Editing a nanobody against a Campylobacterales globin

The target is a globin domain-containing protein from Campylobacterales. Its site is formed mainly by two helical stretches and the nearby N-terminus, with hydrophobic side chains exposed among charged ones.

Target sequence: MSLSQSTINTVKATAGVVSQHAEEITTKMYEILFSQHPELKELFKNADPDQHKKLASAVGAYAANIDNLDVLSKAVEKMSQSHVRTNVKPEHYPMVGTAILGAIKEVLGDAATDEILDAWKEAYFFLADILIAREKELYCAS

Starting binder, a nanobody of 113 residues: EVQLVESGGGVVQPGGSLRLSCVASRITSTIYFTAWYRQTPGNQRDWLATITYWGVTDYADSVKGRFTVSRDNAKNTVYLQMNSLRPEDTALYYCRDEENGYWGQGTLVTVSS

A model of the two together, with the target as the first chain:
């Protein structure tokens, strides 16, 4: 189970431009998500009003450390604990994935080539898979 | 645009087993989340199981322990192994690309004595 080398290379090469626009991307992501899935607003009703900034930082950190398993491992534990506390479920991950990729495409425009979008899609779903597996363990222990 | 085709449905006695297949074609990008649903007449489609590209699975309580979802990425195929079938498992079974919302056409499973 691993990311493709082409995805690692592309995410690293585009991490700077995505990080530069990360707050704009995560703001747009929440707009798309709640437009497509209004029912998820209830899940986020108690969220910090700066949630988009927190997500933007997480995206940047993931991209910067995409090939560093030790750093990713620690981040996964922290994120999965938070997601369980806030009742995040596996079905939410494809919804967020569609929204964040739509947001990257919209914010970066023509700079978001299919190659770039495919790489960030793999990167997102790879992290999602790891998080789902860990969160499933946490839900079972509680 | 991705095309999903289910197969493997049929008529089986209670307690029997069937293996359904969901073959993806016309793939322009990887399908990361695939799920199985079923539908009886007059009802909405019920979620049964999900499998991710890297093999993490989740199941509805109604089928946990009896149904197993698996995949063969080289064949772009997701499977649903259904064991200990009951008459209430009679339904049209669909696979779905969860991120893009594409459905297959369904395969009919009939469990009757």
């Amino acid at each position: 189970m691993s990311l493709s080398q082409s995805t690692i290379n592309t995410v690293k090469a585009t991490a700077g431009v995505v990080s530069q626009h990360a707050e704009e991307i995560t703001t747009k992501m929440y707009e798309i998500l709640f437009s497509q899935h209004p029912e998820l607003k209830e899940l986020f009703k108690n969220a910090d009003p700066d949630q988009h900034k927190k997500l933007a930082s997480a995206v940047g950190a993931y991209a910067a450390n995409i090939d560093n398993l030790d750093v990713l491992s620690k981040a996964v534990e922290k994120m999965s604990q938070s997601h369980v506390r806030t009742n995040v479920k596996p079905e939410h991950y494809p919804m967020v994935g569609t929204a964040i990729l739509g947001a990257i495409k919209e914010v970066l425009g023509d700079a978001a080539t299919d190659e770039i979008l495919d790489a960030w899609k793999e990167a997102y779903f790879f992290l999602a898979d790891i998080l789902i597996a860990r969160e499933k363990e946490l839900y079972c222990a509680s | 645009e991705v095309q999903l085709v289910e197969s493997g449905g049929g008529v089986v006695q209670p307690g029997g087993s069937l293996r359904l297949s969901c073959v993806a074609s016309r793939i322009t990008s990887t399908i990361y989340f695939t799920a199985w649903y079923r539908q009886t007449p007059g009802n909405q489609r019920d979620w049964l199981a999900t499998i991710t590209y890297w093999g993490v699975t989740d199941y509805a309580d109604s089928v946990k322990g009896r149904f197993t979802v698996s995949r063969d990425n080289a064949k772009n195929t997701v499977y649903l192994q259904m064991n200990s079938l009951r008459p209430e498992d009679t339904a049209l079974y669909y696979c779905r690309d969860e991120e893009n919302g594409y459905w297959g056409q369904g395969t009919l499973v009939t469990v009757s004595s």

Numbering runs sequentially along each chain and follows no antibody scheme. All structures and binding effects here are computed predictions, with no experimental measurement behind them.

At the start, the binder's CDR1 sets Tyr32 and Phe33 against target Phe125. CDR2 gathers Thr52, Trp54 and Val56 around target Asp129, and Glu99 in CDR3 forms a salt bridge with target Lys121. Each round makes one edit to the parent, meaning the best design so far.

Round 1. Tryptophan goes in place of Tyr32, the CDR1 residue that lies against target Lys121, Glu122 and Phe125. With this variant, interaction with the target is predicted to be disfavoured, and the parent stays. The indole meets the same residues, and binder Trp54 and Glu99 even add contacts, so the contacts alone do not explain the loss.

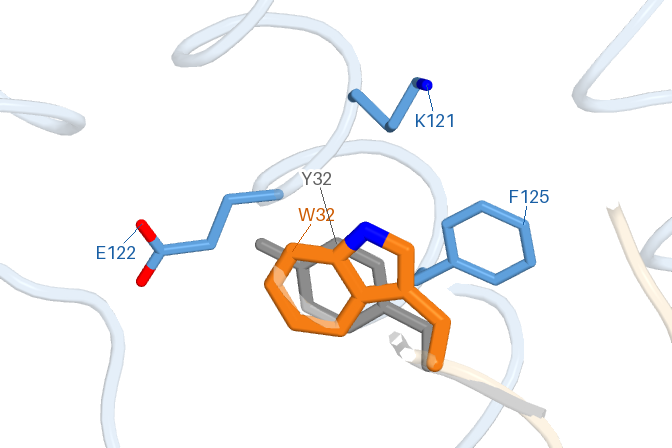
Tryptophan (orange) in place of Tyr32 (gray), with target Lys121, Glu122 and Phe125 in blue. Each close-up shows one of several predicted models, with close polar atoms joined by dashes; the discussion ignores those that don't recur across predictions.

Round 2. Lysine in place of Tyr32 puts a flexible, positively charged chain where the ring meets target Lys121, Glu122 and Phe125. Against the parent, predicted binding is far worse. The binder can no longer be placed reliably on the target. Lysine might in principle pair with Glu122, but it probably cannot supply the ring's packing surface, and Lys121 may repel it.

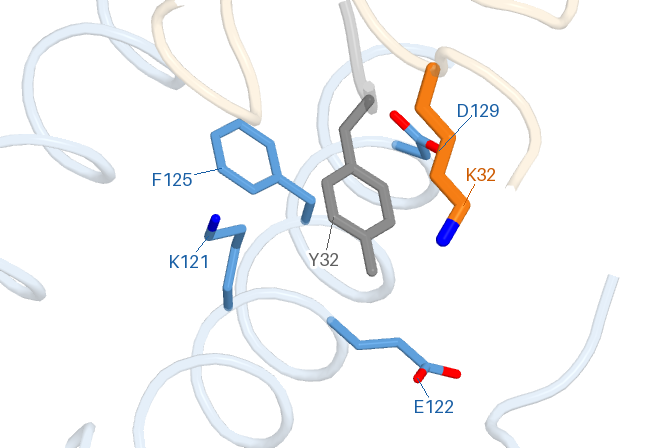
Lysine in place of Tyr32, with target Lys121, Glu122, Phe125 and Asp129.

Round 3. In CDR2, leucine goes in place of Asp58, which only grazes target Pro90 and Lys136. What this does is boost predicted binding, and the variant becomes the parent. Leu58 rests on target Pro90 and Ile132, while binder Val56 gives up its own contact with Ile132. The likely gain comes from covering these nonpolar side chains with hydrocarbon, where a carboxylate would be costly to bury.

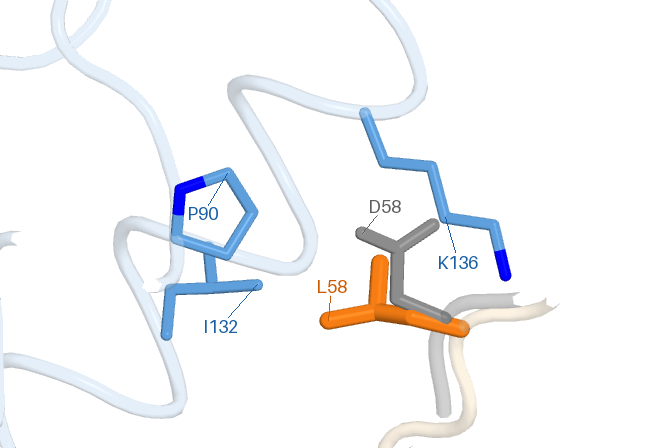
Leucine in place of Asp58, with target Pro90, Ile132 and Lys136.

Round 4. Tryptophan in place of Phe33 enlarges the CDR1 ring that sits among target Pro94, Phe125 and Ile132. The computed call is worse, so phenylalanine stays. The indole keeps those partners and also reaches target Pro90 and Tyr93. Touching more of the target need not mean fitting it better, and the larger ring may be crowded here.

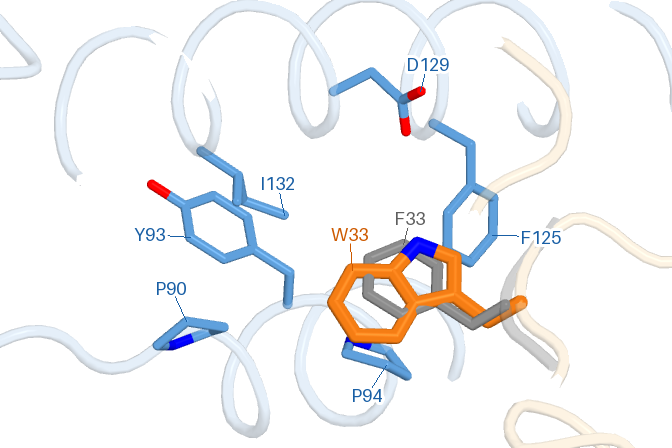
Tryptophan in place of Phe33, with target Pro90, Tyr93, Pro94, Phe125, Asp129 and Ile132.

Round 5. Asparagine in place of Tyr32 offers a small amide where the ring covers target Lys121, Glu122 and Phe125. The predicted verdict is strongly detrimental. No dependable arrangement of the complex emerges, so there are no new contacts to read. Asparagine is presumably too short and too polar to stand in for the ring.

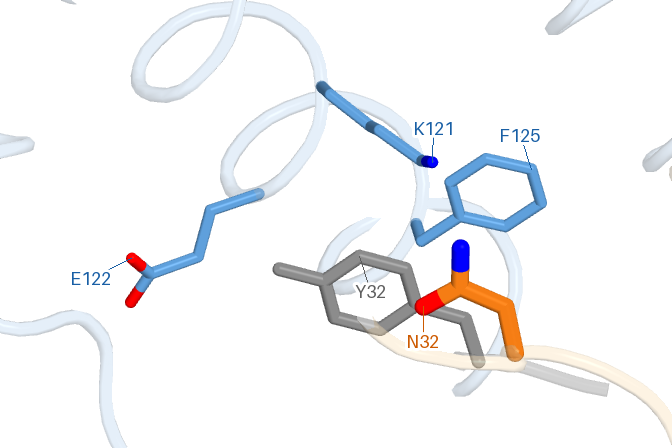
Asparagine in place of Tyr32, with target Lys121, Glu122 and Phe125.

Round 6. Tyrosine goes in place of Thr57, a CDR2 residue with a backbone hydrogen bond to target Lys136. According to the structural model, binding is about the same, and the parent is kept. The bond persists, and binder Thr30 picks up a backbone hydrogen bond to target Lys121. Position 57 seems to work through its main chain, which would explain why the side chain matters little.

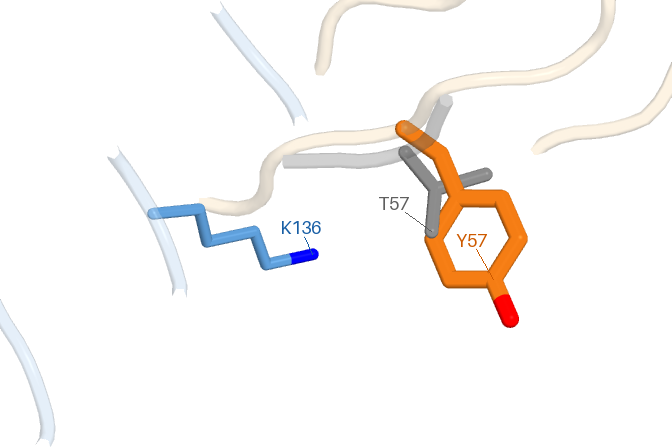
Tyrosine in place of Thr57, with target Lys136.

Round 7. Asparagine in place of Phe33 puts a polar group where the ring touches target Pro94, Phe125 and Ile132. Interaction with the target is expected to be heavily disfavoured. Asn33 reaches only Pro94. The likely cost is the lost hydrophobic packing on Phe125 and Ile132, for which a short amide offers little in return.

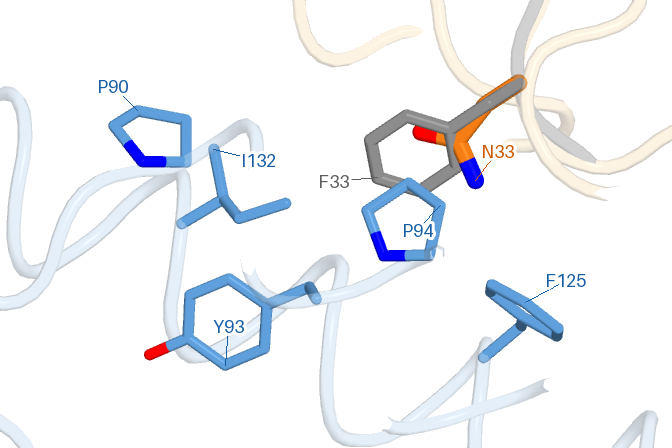
Asparagine in place of Phe33, with target Pro90, Tyr93, Pro94, Phe125 and Ile132.

Round 8. Tryptophan goes in place of Leu58, which bridges target Pro90 and Ile132. Compared with the parent, the prediction is roughly equivalent, and leucine is retained. Trp58 covers the same pair. Elsewhere, binder Phe33 gains target Tyr93 and binder Val56 regains Ile132, while binder Thr52 stops packing against target Asp129. The position apparently has room for a large hydrophobic group but draws no net benefit from the bulk.

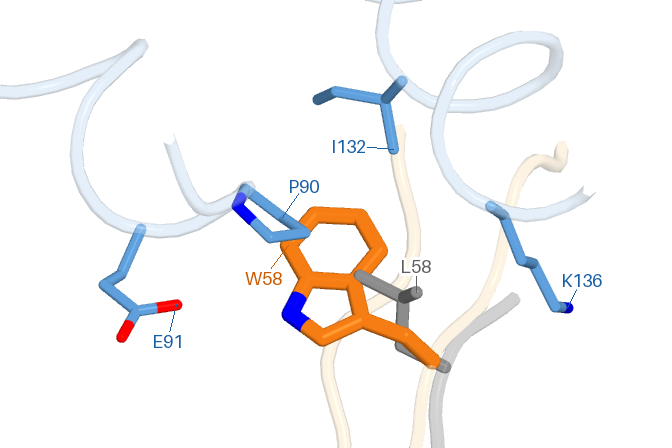
Tryptophan in place of Leu58, with target Pro90, Glu91, Ile132 and Lys136.

Round 9. Serine in place of Val56 brings a hydroxyl to a CDR2 position that leans on target Asp129. In essence, the edit reduces predicted binding. Ser56 trades that packing for a hydrogen bond to Asp129, and binder Thr52 also loses its packing there, although binder Phe33 and Glu99 gain contacts. A hydrogen bond that competes with water may not repay the loss of valine's branched shape.

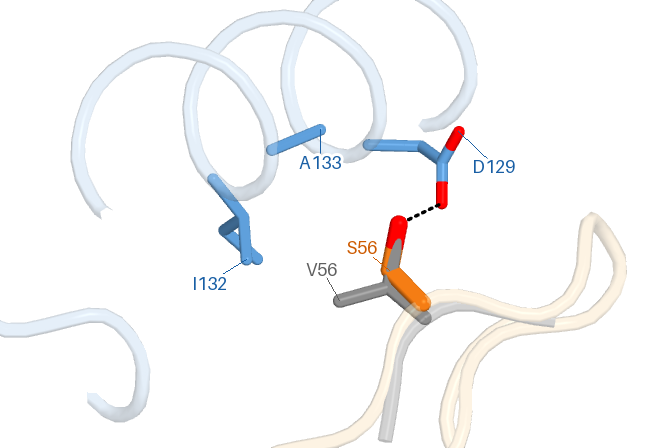
Serine in place of Val56, with target Asp129, Ile132 and Ala133.

Round 10. Leucine in place of Tyr32 substitutes a branched aliphatic group for the ring beside target Lys121, Glu122 and Phe125. The call from the prediction is far worse. The binder's position on the target becomes uncertain. Hydrophobicity alone seems insufficient here, and leucine may lack the reach or flatness to lie along these residues.

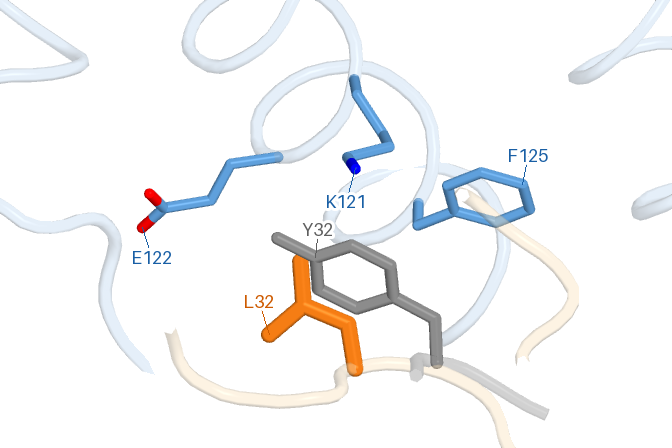
Leucine in place of Tyr32, with target Lys121, Glu122 and Phe125.

Round 11. Methionine in place of Tyr32 presents an unbranched, flexible chain to the ring's partners, target Lys121, Glu122 and Phe125. The computed verdict is detrimental, and tyrosine stays. Met32 keeps those contacts, and binder Thr30 adds a backbone hydrogen bond to Lys121. Like tryptophan, methionine may have enough nonpolar reach to hold the complex in position without matching tyrosine's fit.

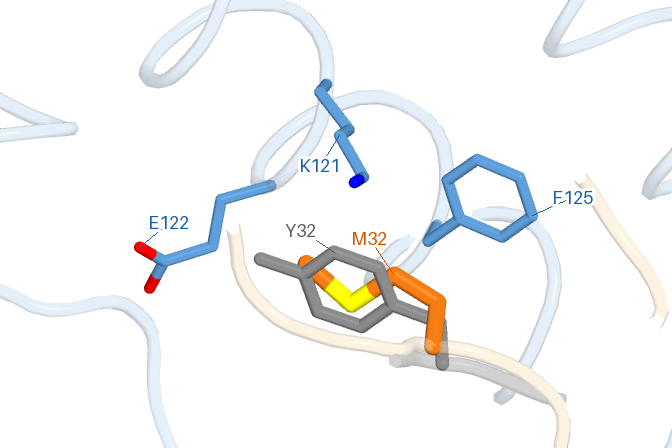
Methionine in place of Tyr32, with target Lys121, Glu122 and Phe125.

Round 12. Arginine goes in place of Thr52, the CDR2 residue that both touches and hydrogen-bonds to target Asp129. In the structural model, this sharply decreases binding. Arg52 forms a salt bridge with Asp129 and lies against it and target Ile132, and binder Thr30 gains a backbone bond to target Lys121. Binder Leu58, however, loses Ile132. The long, charged chain probably intrudes on hydrophobic packing that is worth more than the ion pair.

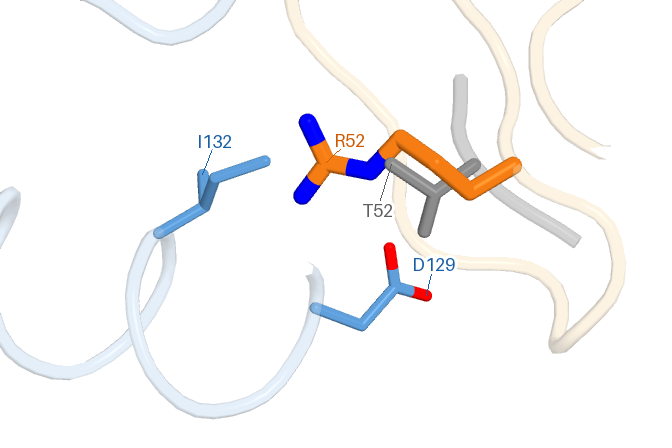
Arginine in place of Thr52, with target Asp129 and Ile132.

Round 13. Alanine in place of Val56 trims the side chain resting on target Asp129 to a methyl group. Interaction is predicted to be strongly disfavoured. Ala56 still touches Asp129, adds a backbone hydrogen bond to it and meets target Ile132. Binder Phe33 and Thr57 also gain contacts, while binder Glu99 loses its backbone bond to target Thr98. These changes do not readily explain so large a loss, though together with the serine result they suggest that valine helps shape the loop.

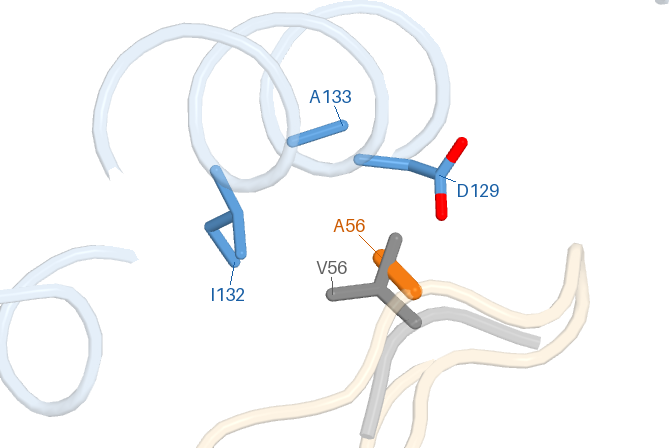
Alanine in place of Val56, with target Asp129, Ile132 and Ala133.

Round 14. Phenylalanine goes in place of Trp54, whose indole extends from CDR2 to target Met1, Glu122, Phe125, Phe126 and Asp129. Set against the parent, predicted binding is better, and this design, which also carries Leu58, becomes the new parent. Phe54 keeps all those partners. Binder Gly55 and Val56 now make backbone hydrogen bonds to Asp129, and binder Glu99 settles against target Lys121. The smaller ring plausibly lets the loop's main chain close in on the carboxylate.

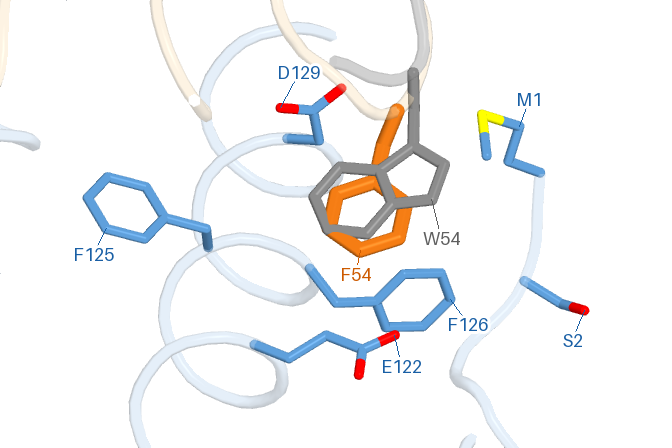
Phenylalanine in place of Trp54, with target Met1, Ser2, Glu122, Phe125, Phe126 and Asp129.

Round 15. Glycine in place of Leu58 removes the side chain lying across target Pro90 and Ile132. The effect is a steep reduction in modelled binding. Gly58 makes no lasting contact with the target, and binder Glu99 loses its packing against target Lys121. Binder Val56 picks up Ile132, but that apparently cannot replace the hydrophobic cover leucine provides.

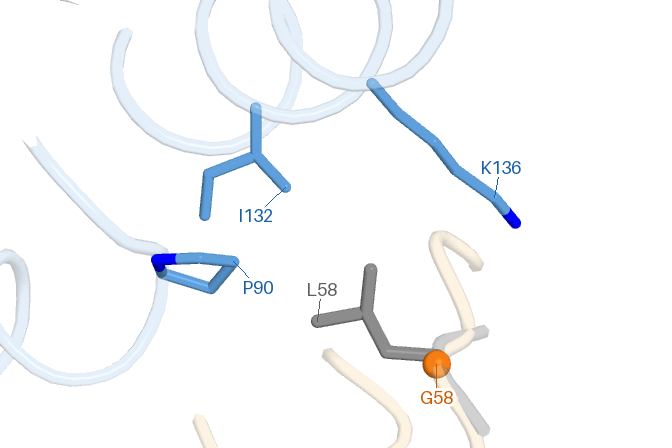
Glycine in place of Leu58, with target Pro90, Ile132 and Lys136.

Round 16. Tyrosine in place of Phe33 adds a hydroxyl to the ring among target Pro94, Phe125 and Ile132. Here the computed call is far worse. The ring keeps its partners, but binder Gly55 and Val56 lose their backbone bonds to target Asp129, and binder Glu99 its packing against target Lys121. The hydroxyl may be hard to accommodate in this nonpolar spot, shifting the binder enough to disturb the other loops.

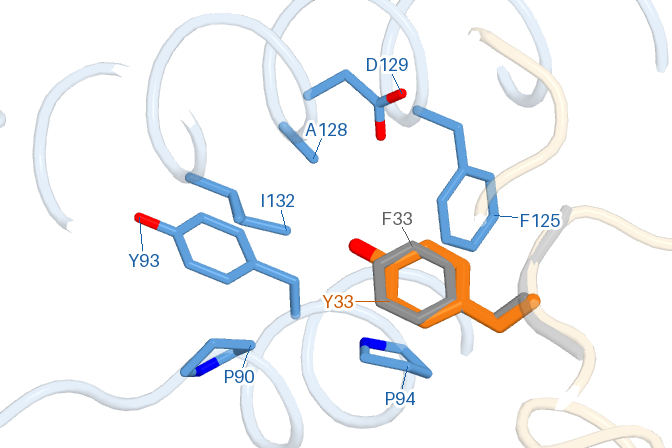
Tyrosine in place of Phe33, with target Pro90, Tyr93, Pro94, Phe125, Ala128, Asp129 and Ile132.

Round 17. Tyrosine goes in place of Leu58, which contacts target Pro90 and Ile132. The modelled verdict is detrimental, so the parent stands. Tyr58 holds only Pro90, leaving Ile132 to binder Val56. Since tryptophan is tolerated here, albeit in an earlier parent, size is unlikely to be the problem. What seems to count is nonpolar contact with both target residues.

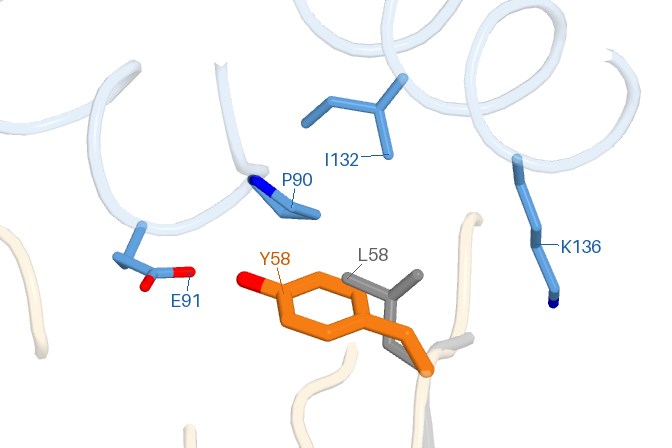
Tyrosine in place of Leu58, with target Pro90, Glu91, Ile132 and Lys136.

Round 18. Glycine in place of Phe33 takes away the ring that meets target Pro94, Phe125 and Ile132. According to the model, binding decreases greatly, and the parent is kept. No trustworthy bound geometry is found. The edit probably leaves a gap over the hydrophobic patch and may also make CDR1 more flexible.

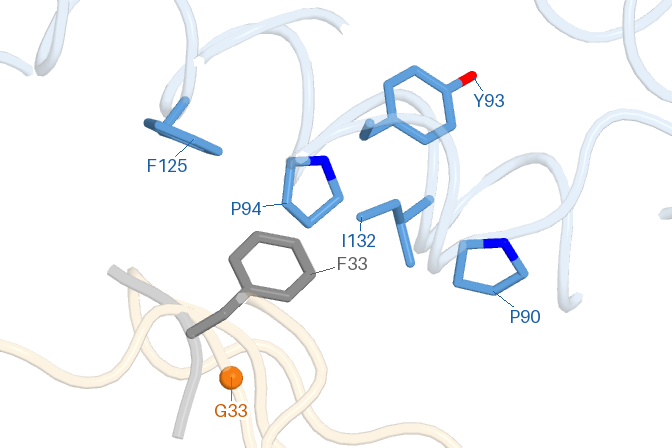
Glycine in place of Phe33, with target Pro90, Tyr93, Pro94, Phe125 and Ile132.

The best design overall is the one from round 14, with leucine in place of Asp58 and phenylalanine in place of Trp54. It is predicted to bind better than the starting nanobody, and its interface is modelled with confidence.

Final sequence: EVQLVESGGGVVQPGGSLRLSCVASRITSTIYFTAWYRQTPGNQRDWLATITYFGVTLYADSVKGRFTVSRDNAKNTVYLQMNSLRPEDTALYYCRDEENGYWGQGTLVTVSS

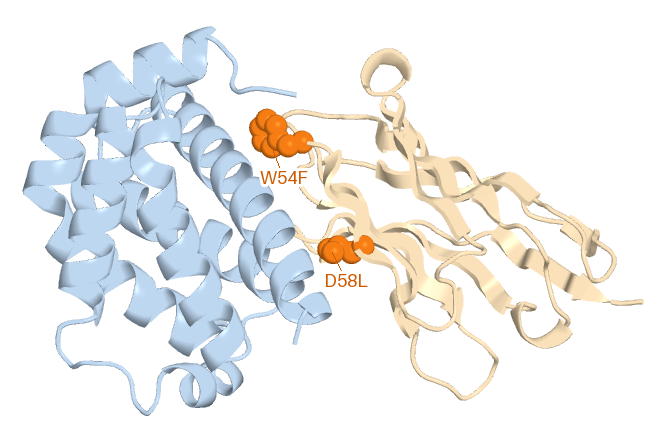
The whole final complex, with the target in pale blue, the binder in pale orange and the edited side chains, Phe54 and Leu58, as orange spheres.

For this target, the predictions favour well-fitted aromatic rings gathered around its Phe125, supplied by binder positions 32, 33 and 54. Tyrosine is the best of the residues tried at 32, along target Lys121, Glu122 and Phe125: tryptophan and methionine fall short, and lysine, asparagine and leucine fall far short. Position 33 needs phenylalanine against target Pro94, Phe125 and Ile132, where even an added hydroxyl is costly. At 54, phenylalanine is preferred to tryptophan, probably because it lets the backbone of Gly55 and Val56 bond to target Asp129.

Around that core, the predictions favour threonine at binder position 52 and valine at 56, beside target Asp129, and a hydrophobic side chain at 58 that spans target Pro90 and Ile132, for which leucine is enough. Binder position 57 holds target Lys136 through its backbone and accepts threonine or tyrosine, while the salt bridge from binder Glu99 to target Lys121 remains in the final design, untested by any edit. The changes to avoid are shrinking 56, stripping the nonpolar surface from 32, 33 or 58, enlarging the CDR1 rings, and giving up packing around target Asp129 for a new side-chain hydrogen bond or salt bridge.